Scientist: How does a nanobody grip a site where greasy helix side chains sit among lysines and arginines, beside a strand whose backbone offers hydrogen bonds? The target is signal peptidase I from Bacteroidota, possibly just one domain.

Target: MNKDKHKKIIRDIGFSLLSEGKVIKIRADGYSMYPSVKPGSIVHIQAITEDTAPIPGEIVVWKRKSKFIVHRLIRIIQNNDNILYVTRGDSCSNEDAPDSADKLVGKVIRIEDPKGCITTGNDLIRKPYYLLNRSLVRILIIFRKLMRILH

Starting nanobody: QVQLVESGGGSVQAGGSLRLSCAASGNISDLTIMGWFRQGPGKEREGVASISTENDTTYYTDSVKGRFTISQDNAKNTIYLQMNSLKPEDTAMYFCAGFILNADDSDDGGVGGYWGRGTQVTVSS

Predicted starting complex, target first:
């Protein structure tokens, strides 16, 4: 009961900080942005404003329900005043469903990987090798499962 | 692994002051938000004050606004809770907590956490 109440408070503080224009840190523990964002990396997130609108190739952050989703912007669809963003994880099979700008809460301005390597600026902008990345993730997942079995 | 060690608790008369400290050690670079929670006798644990470690932005529960101040010393990896104008209702076990905001976490709402063992604060009338 009380173990989960603090999570909503902390998550809401995170979203509030972004809405106030502050930079926040989010840890990425998944594989969806491998190898650009390795499991255990810390990403630094800046809010998106009219002056900081993301461009294709940048990494952006969605607010989807209670989650921060960190994926790469692939393209922008513009029909008159309707702007939709299409994102995809660097190791994902499929693009994310297109969605509106009001659900994008930030973009990544800095990645610190678990070994301390820093990625910033133009080095954040990439065109992923999706098939290679997916293959590498599958191998990593299999290896981790084998290590758990071997105890 | 993150360790959080509270200190500064004790007994004080109503109207008095105490300063709590929480020293963080271990792999603390990931912590985004630190804060204080408390659990009074027969009550559920509640949030008291939180601070964004990178931004120094602070948040308080309504019952402590104007009386408590959270702060940090990043050189020492320590947060503080200055508690002024203490009331008997502030009597509780006070816990330091450190939180990580996570991406791609589907089961916890994207928040990981570490907790200290707590320090007792007793306010007598």
């Amino acid at each position: 009961m009380n173990k989960d109440k603090h999570k909503k408070i902390i998550r809401d503080i995170g979203f509030s900080l972004l809405s106030e224009g502050k930079v926040i840190k989010i840890r990425a523990d998944g594989y969806s942005m491998y190898p650009s964002v390795k499991p255990g990396s810390i990403v630094h997130i800046q809010a998106i404003t009219e002056d900081t609108a993301p461009i294709p190739g940048e990494i952006v952050v969605w607010k989807r329900k209670s989650k921060f989703i960190v994926h790469r912007l692939i393209r922008i669809i513009q029909n008159n005043d309707n702007i939709l963003y299409v994102t995809r994880g660097d190791s994902c099979s499929n693009e994310d469903a297109p969605d509106s700008a009001d659900k994008l809460v930030g973009k990544v301005i800095r990645i610190e990987d678990p070994k301390g390597c820093i990625t910033t600026g133009n080095d954040l902008i990439r065109k992923p090798y999706y098939l290679l990345n997916r293959s590498l993730v599958r191998i990593l997942i299999i290896f981790r499962k084998l290590m758990r079995i071997l105890h | 692994q993150v360790q959080l060690v509270e200190s500064g608790g004790g007994s004080v008369q109503a109207g008095g002051s105490l300063r709590l400290s929480c020293a963080a050690s271990g792999n603390i670079s990931d912590l985004t938000i630190m804060g204080w929670f408390r659990q009074g006798p027969g009550k559920e644990r509640e949030g008291v004050a939180s601070i964004s470690t990178e931004n120094d932005t602070t948040y308080y529960t309504d019952s402590v606004k104007g009386r408590f101040t959270i702060s940090q010393d990043n050189a020492k990896n320590t947060i503080y809770l200055q508690m002024n104008s203490l009331k008997p209702e502030d009597t509780a076990m006070y816990f330091c907590a450190g939180f990580i905001l996570n991406a791609d976490d589907s089961d916890d709402g994207g928040v990981g956490g570490y907790w200290g063992r707590g320090t007792q604060v007793t306010v007598s009338s």

Colleague: The structures and binding effects here are all computed, not measured. Numbering runs sequentially along each chain, without an antibody scheme. Initially, the binder's CDR3 hydrogen-bonds to the backbone of target R27, while all three CDRs touch the helix carrying I10, I13 and L17.

Scientist: Would the binder bind better or worse after S52V?

Colleague: Much worse, by prediction. In CDR2, serine and valine both touch target L17, but binder E54 and N55 lose contact with target K25 and K22. The branched side chain may displace the loop.

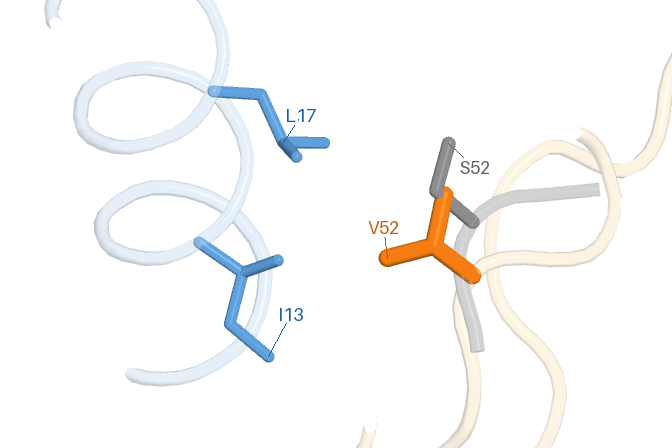
S52V near target I13 and L17, with the old side chain gray, the new one orange and target residues blue. The close-ups each come from a single predicted structure, whose polar contacts are dashed; some don't hold up in repeat predictions, and the text doesn't count them.

Scientist: Is F99Y+G109S+V111L a downgrade from the parent sequence?

Colleague: Yes, a large predicted downgrade. In the parent's CDR3, F99 rests against target H6 and I10, V111 meets K7, I10 and R11, and G109 grazes R11. The variant has no reliable placement, and this round cannot assign blame.

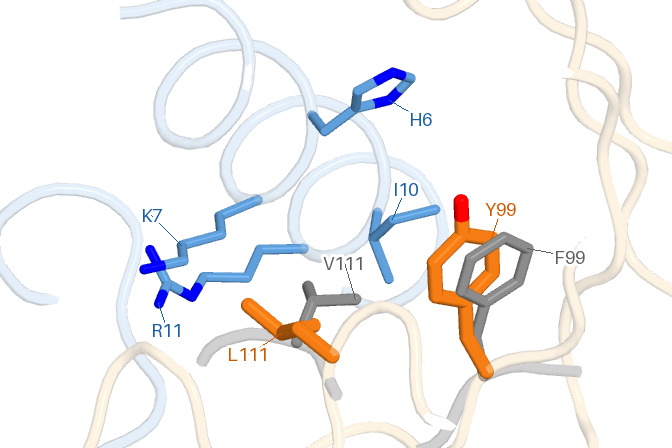
V111L and F99Y with target H6, K7, I10 and R11.

Scientist: Would I33R+Y59E+S106L likely compromise the binder's hold?

Colleague: Yes, severely, the predictions suggest. I33 in CDR1 covers target I10 and I13, Y59 in CDR2 covers I13 and L17, and S106 in CDR3 has no lasting contact. No dependable pose emerges. Putting charges against a greasy surface is a plausible cause, though no substitution is isolated.

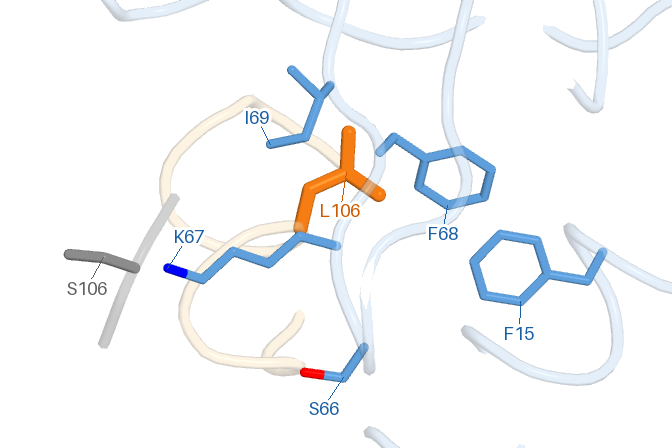
S106L laid onto the parent's pose, near target F15, S66, K67, F68 and I69.

Scientist: How would binding shift with T57D?

Colleague: It is predicted to weaken sharply. T57 in CDR2 touches target L17 and hydrogen-bonds to K22. Aspartate could pair with that lysine or be repelled by nearby target E20, but the pose is too uncertain for contacts to explain the result.

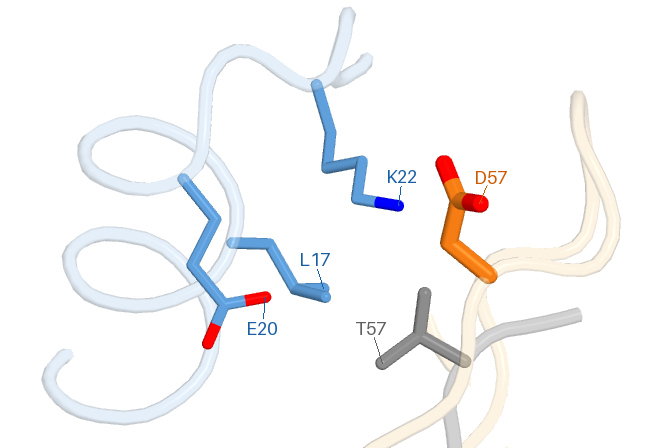
T57D with target L17, E20 and K22.

Scientist: Choose one label for Y59V: beneficial, detrimental or neutral.

Colleague: Detrimental, and strongly so in the prediction. Tyrosine spans target I13 and L17, whereas the valine variant finds no convincing pose. Valine is hydrophobic but presumably too short to replace the ring.

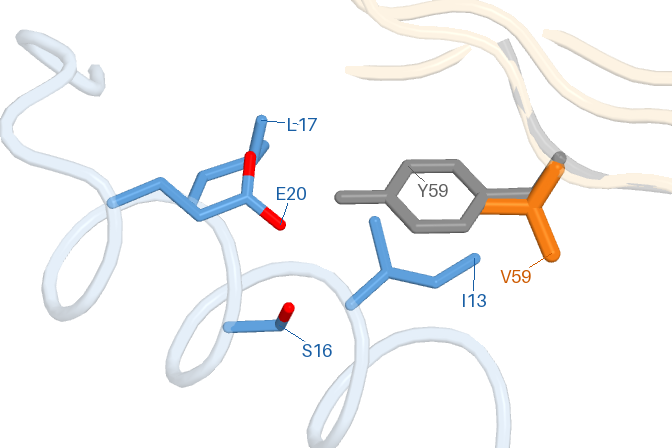
Y59V laid onto the parent's pose, near target I13, S16, L17 and E20.

Scientist: Better or worse after N55R?

Colleague: Far worse, as modelled. N55 in CDR2 lies against target K22 and hydrogen-bonds to the V23 backbone. With arginine the placement becomes uncertain; a positive charge beside that lysine may be unwelcome.

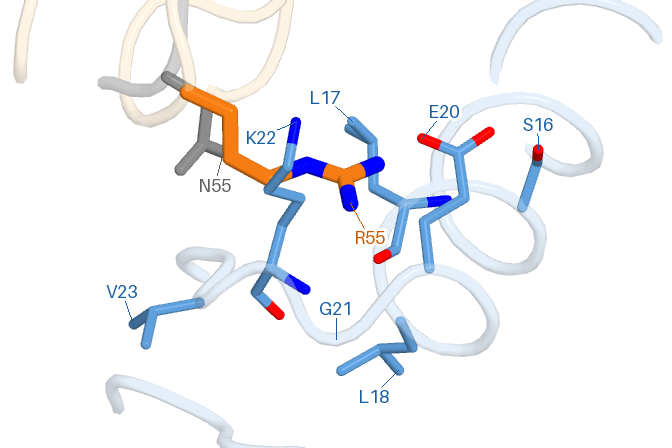
N55R laid onto the parent's pose, near target L17, E20, K22 and V23.

Scientist: Should L101F count as a downgrade?

Colleague: No, a predicted upgrade, and it becomes the parent sequence. In CDR3, leucine touches target I10 and F68 and bonds backbone to backbone with R27. Phenylalanine keeps all that and reaches G14, I24 and I26, apparently filling the hydrophobic space between helix and strand. Binder A103 also gains contact with target F68, though binder T32 loses its hydrogen bond to the K25 backbone.

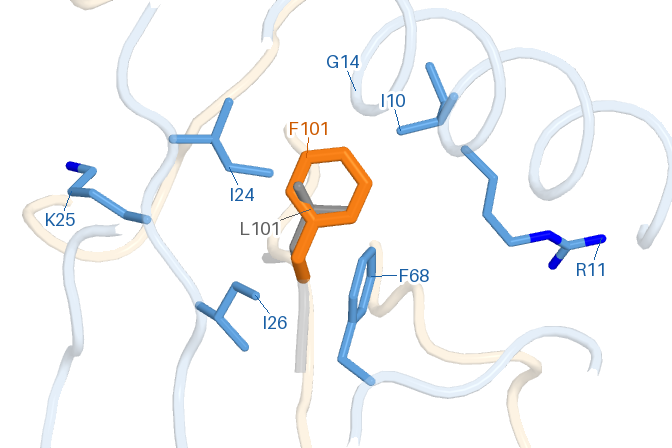
L101F among target I10, G14, I24, I26 and F68.

Scientist: Would G109S compromise the hold?

Colleague: Unlikely; the predicted hold stays about the same, so the parent keeps glycine. Serine retains the backbone hydrogen bond to target R11 and adds contact and a hydrogen bond with K7. Such exposed polar bonds may gain little over bonds to water.

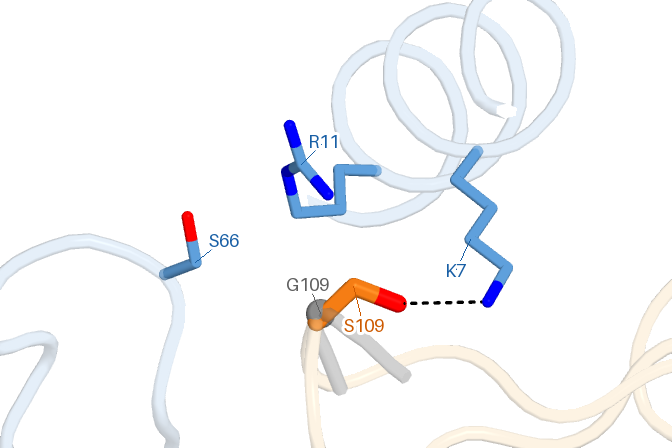
G109S with target K7, R11 and S66.

Scientist: How would binding shift with V111L alone?

Colleague: It is expected to weaken greatly. Valine nestles against target K7, I10 and R11, while leucine leaves no trustworthy pose. The space probably suits a compact side chain. This substitution could by itself account for the second round's result.

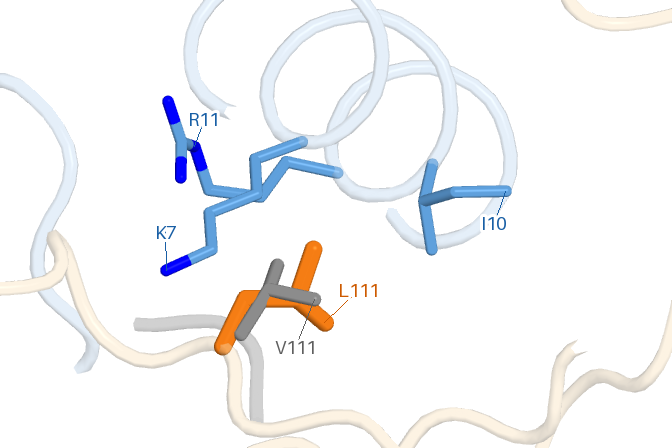
V111L with target K7, I10 and R11.

Scientist: Which label fits F101D+D104F+S106Y?

Colleague: Detrimental, by a wide predicted margin, with no settled pose. In the parent's CDR3, D104 only brushes target F68 and I69, and S106 brushes K67. Replacing the F101 ring with a charge in hydrophobic surroundings is the likeliest cause, but the other substitutions may contribute.

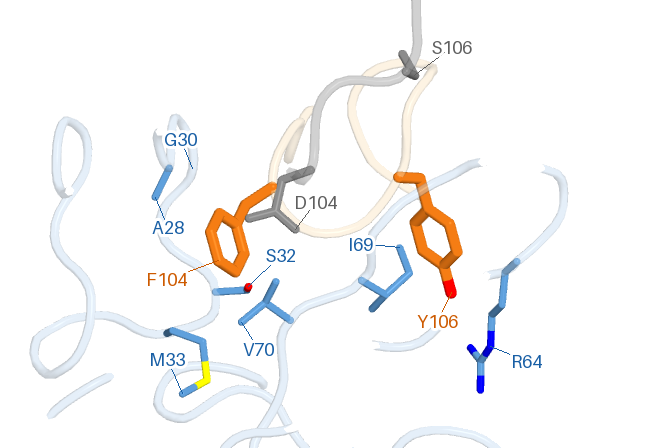
D104F and S106Y near target A28, G30, S32, R64, I69 and V70.

Scientist: Would binding be better or worse after N55Y?

Colleague: Better, by prediction, so it joins the parent sequence. Asparagine in this parent only touches target K22. Tyrosine lies against K22 and V23 and hydrogen-bonds to the V23 backbone. Binder E54 loses contact with target K25, and binder T57 loses its packing with L17 and its bond to K22. Unlike arginine, an uncharged ring can probably cover the lysine's carbon chain without repulsion.

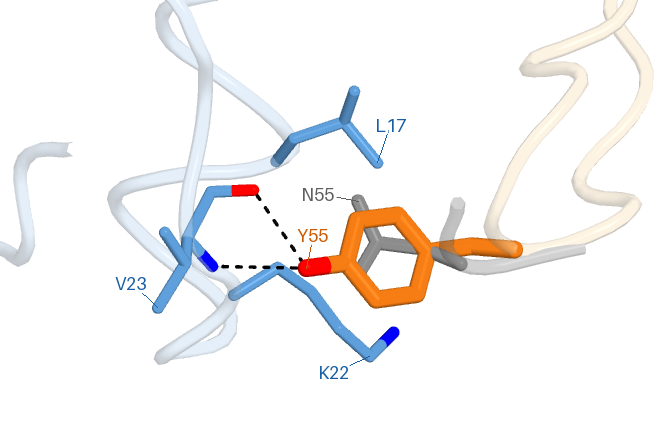
N55Y with target L17, K22 and V23.

Scientist: Is D105E a downgrade?

Colleague: No, essentially a lateral move in the prediction, and it is not kept. This CDR3 aspartate has no persistent contact, and the longer glutamate merely skims target K67, probably too loosely to matter.

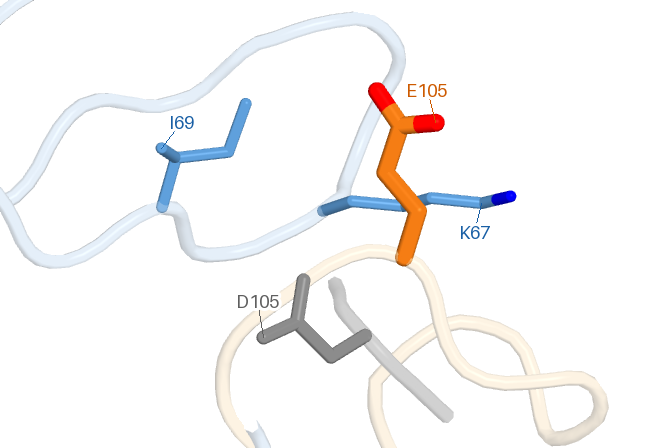
D105E near target K67 and I69, with the old binder laid onto the new pose.

Scientist: Would G113A loosen the hold?

Colleague: Unlikely; the computed hold is similar, and glycine stays. This CDR3 position has no stable contact before, and the added methyl only grazes target H6.

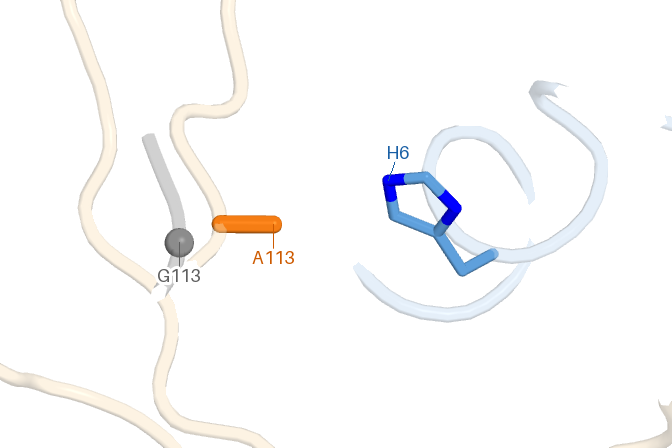
G113A beside target H6.

Scientist: How would binding change with F99L?

Colleague: It would weaken greatly, according to the prediction. Phenylalanine sits against target H6 and I10, and the leucine variant cannot be placed with confidence. The flat ring seems to supply a fit that hydrophobicity alone does not.

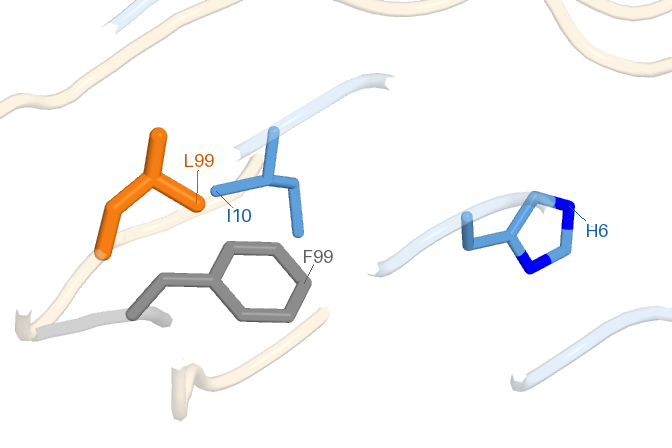
F99L with target H6 and I10.

Scientist: Beneficial, detrimental or neutral for S29Y+T57D+N102T?

Colleague: Beneficial, as predicted, and all are carried forward. In CDR1, Y29 keeps serine's backbone hydrogen bond to target K25, adds packing with I42 and E112, and hydrogen-bonds to E112. Where T57 only brushed target L17, D57 rests against it and forms a salt bridge with K22, despite the like charge of E20 nearby. In CDR3, T102 lightly touches target I26, R27 and F68, much as asparagine did.

No single substitution can take the credit. T57D was strongly unfavorable alone in the starting design, so either its new surroundings suit it or its companions outweigh its cost.

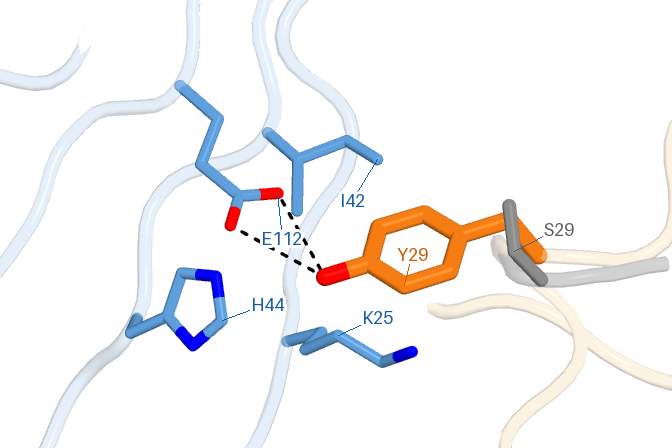
S29Y with target K25, I42, H44 and E112.

Scientist: Which design is best overall?

Colleague: The one carrying S29Y+N55Y+T57D+L101F+N102T, predicted to bind far better than the start, with a confidently modelled interface.

Final nanobody: QVQLVESGGGSVQAGGSLRLSCAASGNIYDLTIMGWFRQGPGKEREGVASISTEYDDTYYTDSVKGRFTISQDNAKNTIYLQMNSLKPEDTAMYFCAGFIFTADDSDDGGVGGYWGRGTQVTVSS

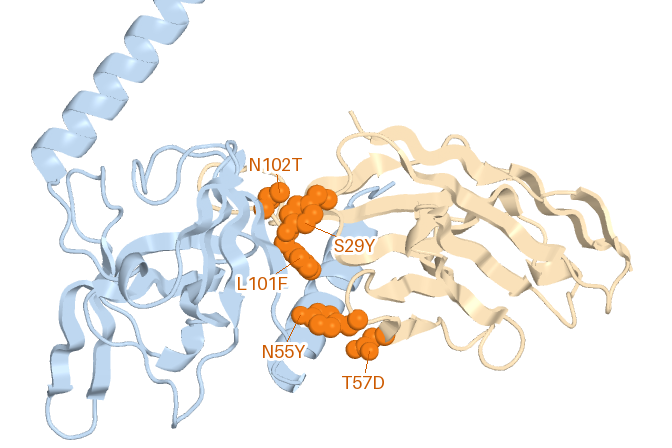
The final complex, with the target pale blue, the binder pale orange and side chains that differ from the start as orange spheres.

Scientist: What does this target want from a binder?

Colleague: The predictions favor aromatic rings at binder positions along the helix and strand: F101 among target I10, I24 and I26, F99 against H6 and I10, Y59 against I13, and Y55 over K22 and V23. They favor keeping binder S52 small and V111 compact. The modelled interface also includes backbone bonds from binder F101 and A103 to target R27, a salt bridge from binder D30 to R27, and binder I33 on the helix. Y29 and D57 have support only in combination, with T102.

They disfavor trading the rings at binder 59 and 99 for smaller aliphatic side chains, enlarging 52 or 111, and placing arginine at 55. Charges at 33, 59 and 101 look risky, though they appear only alongside other substitutions. Small peripheral changes at 105, 109 and 113 bring no clear predicted gain.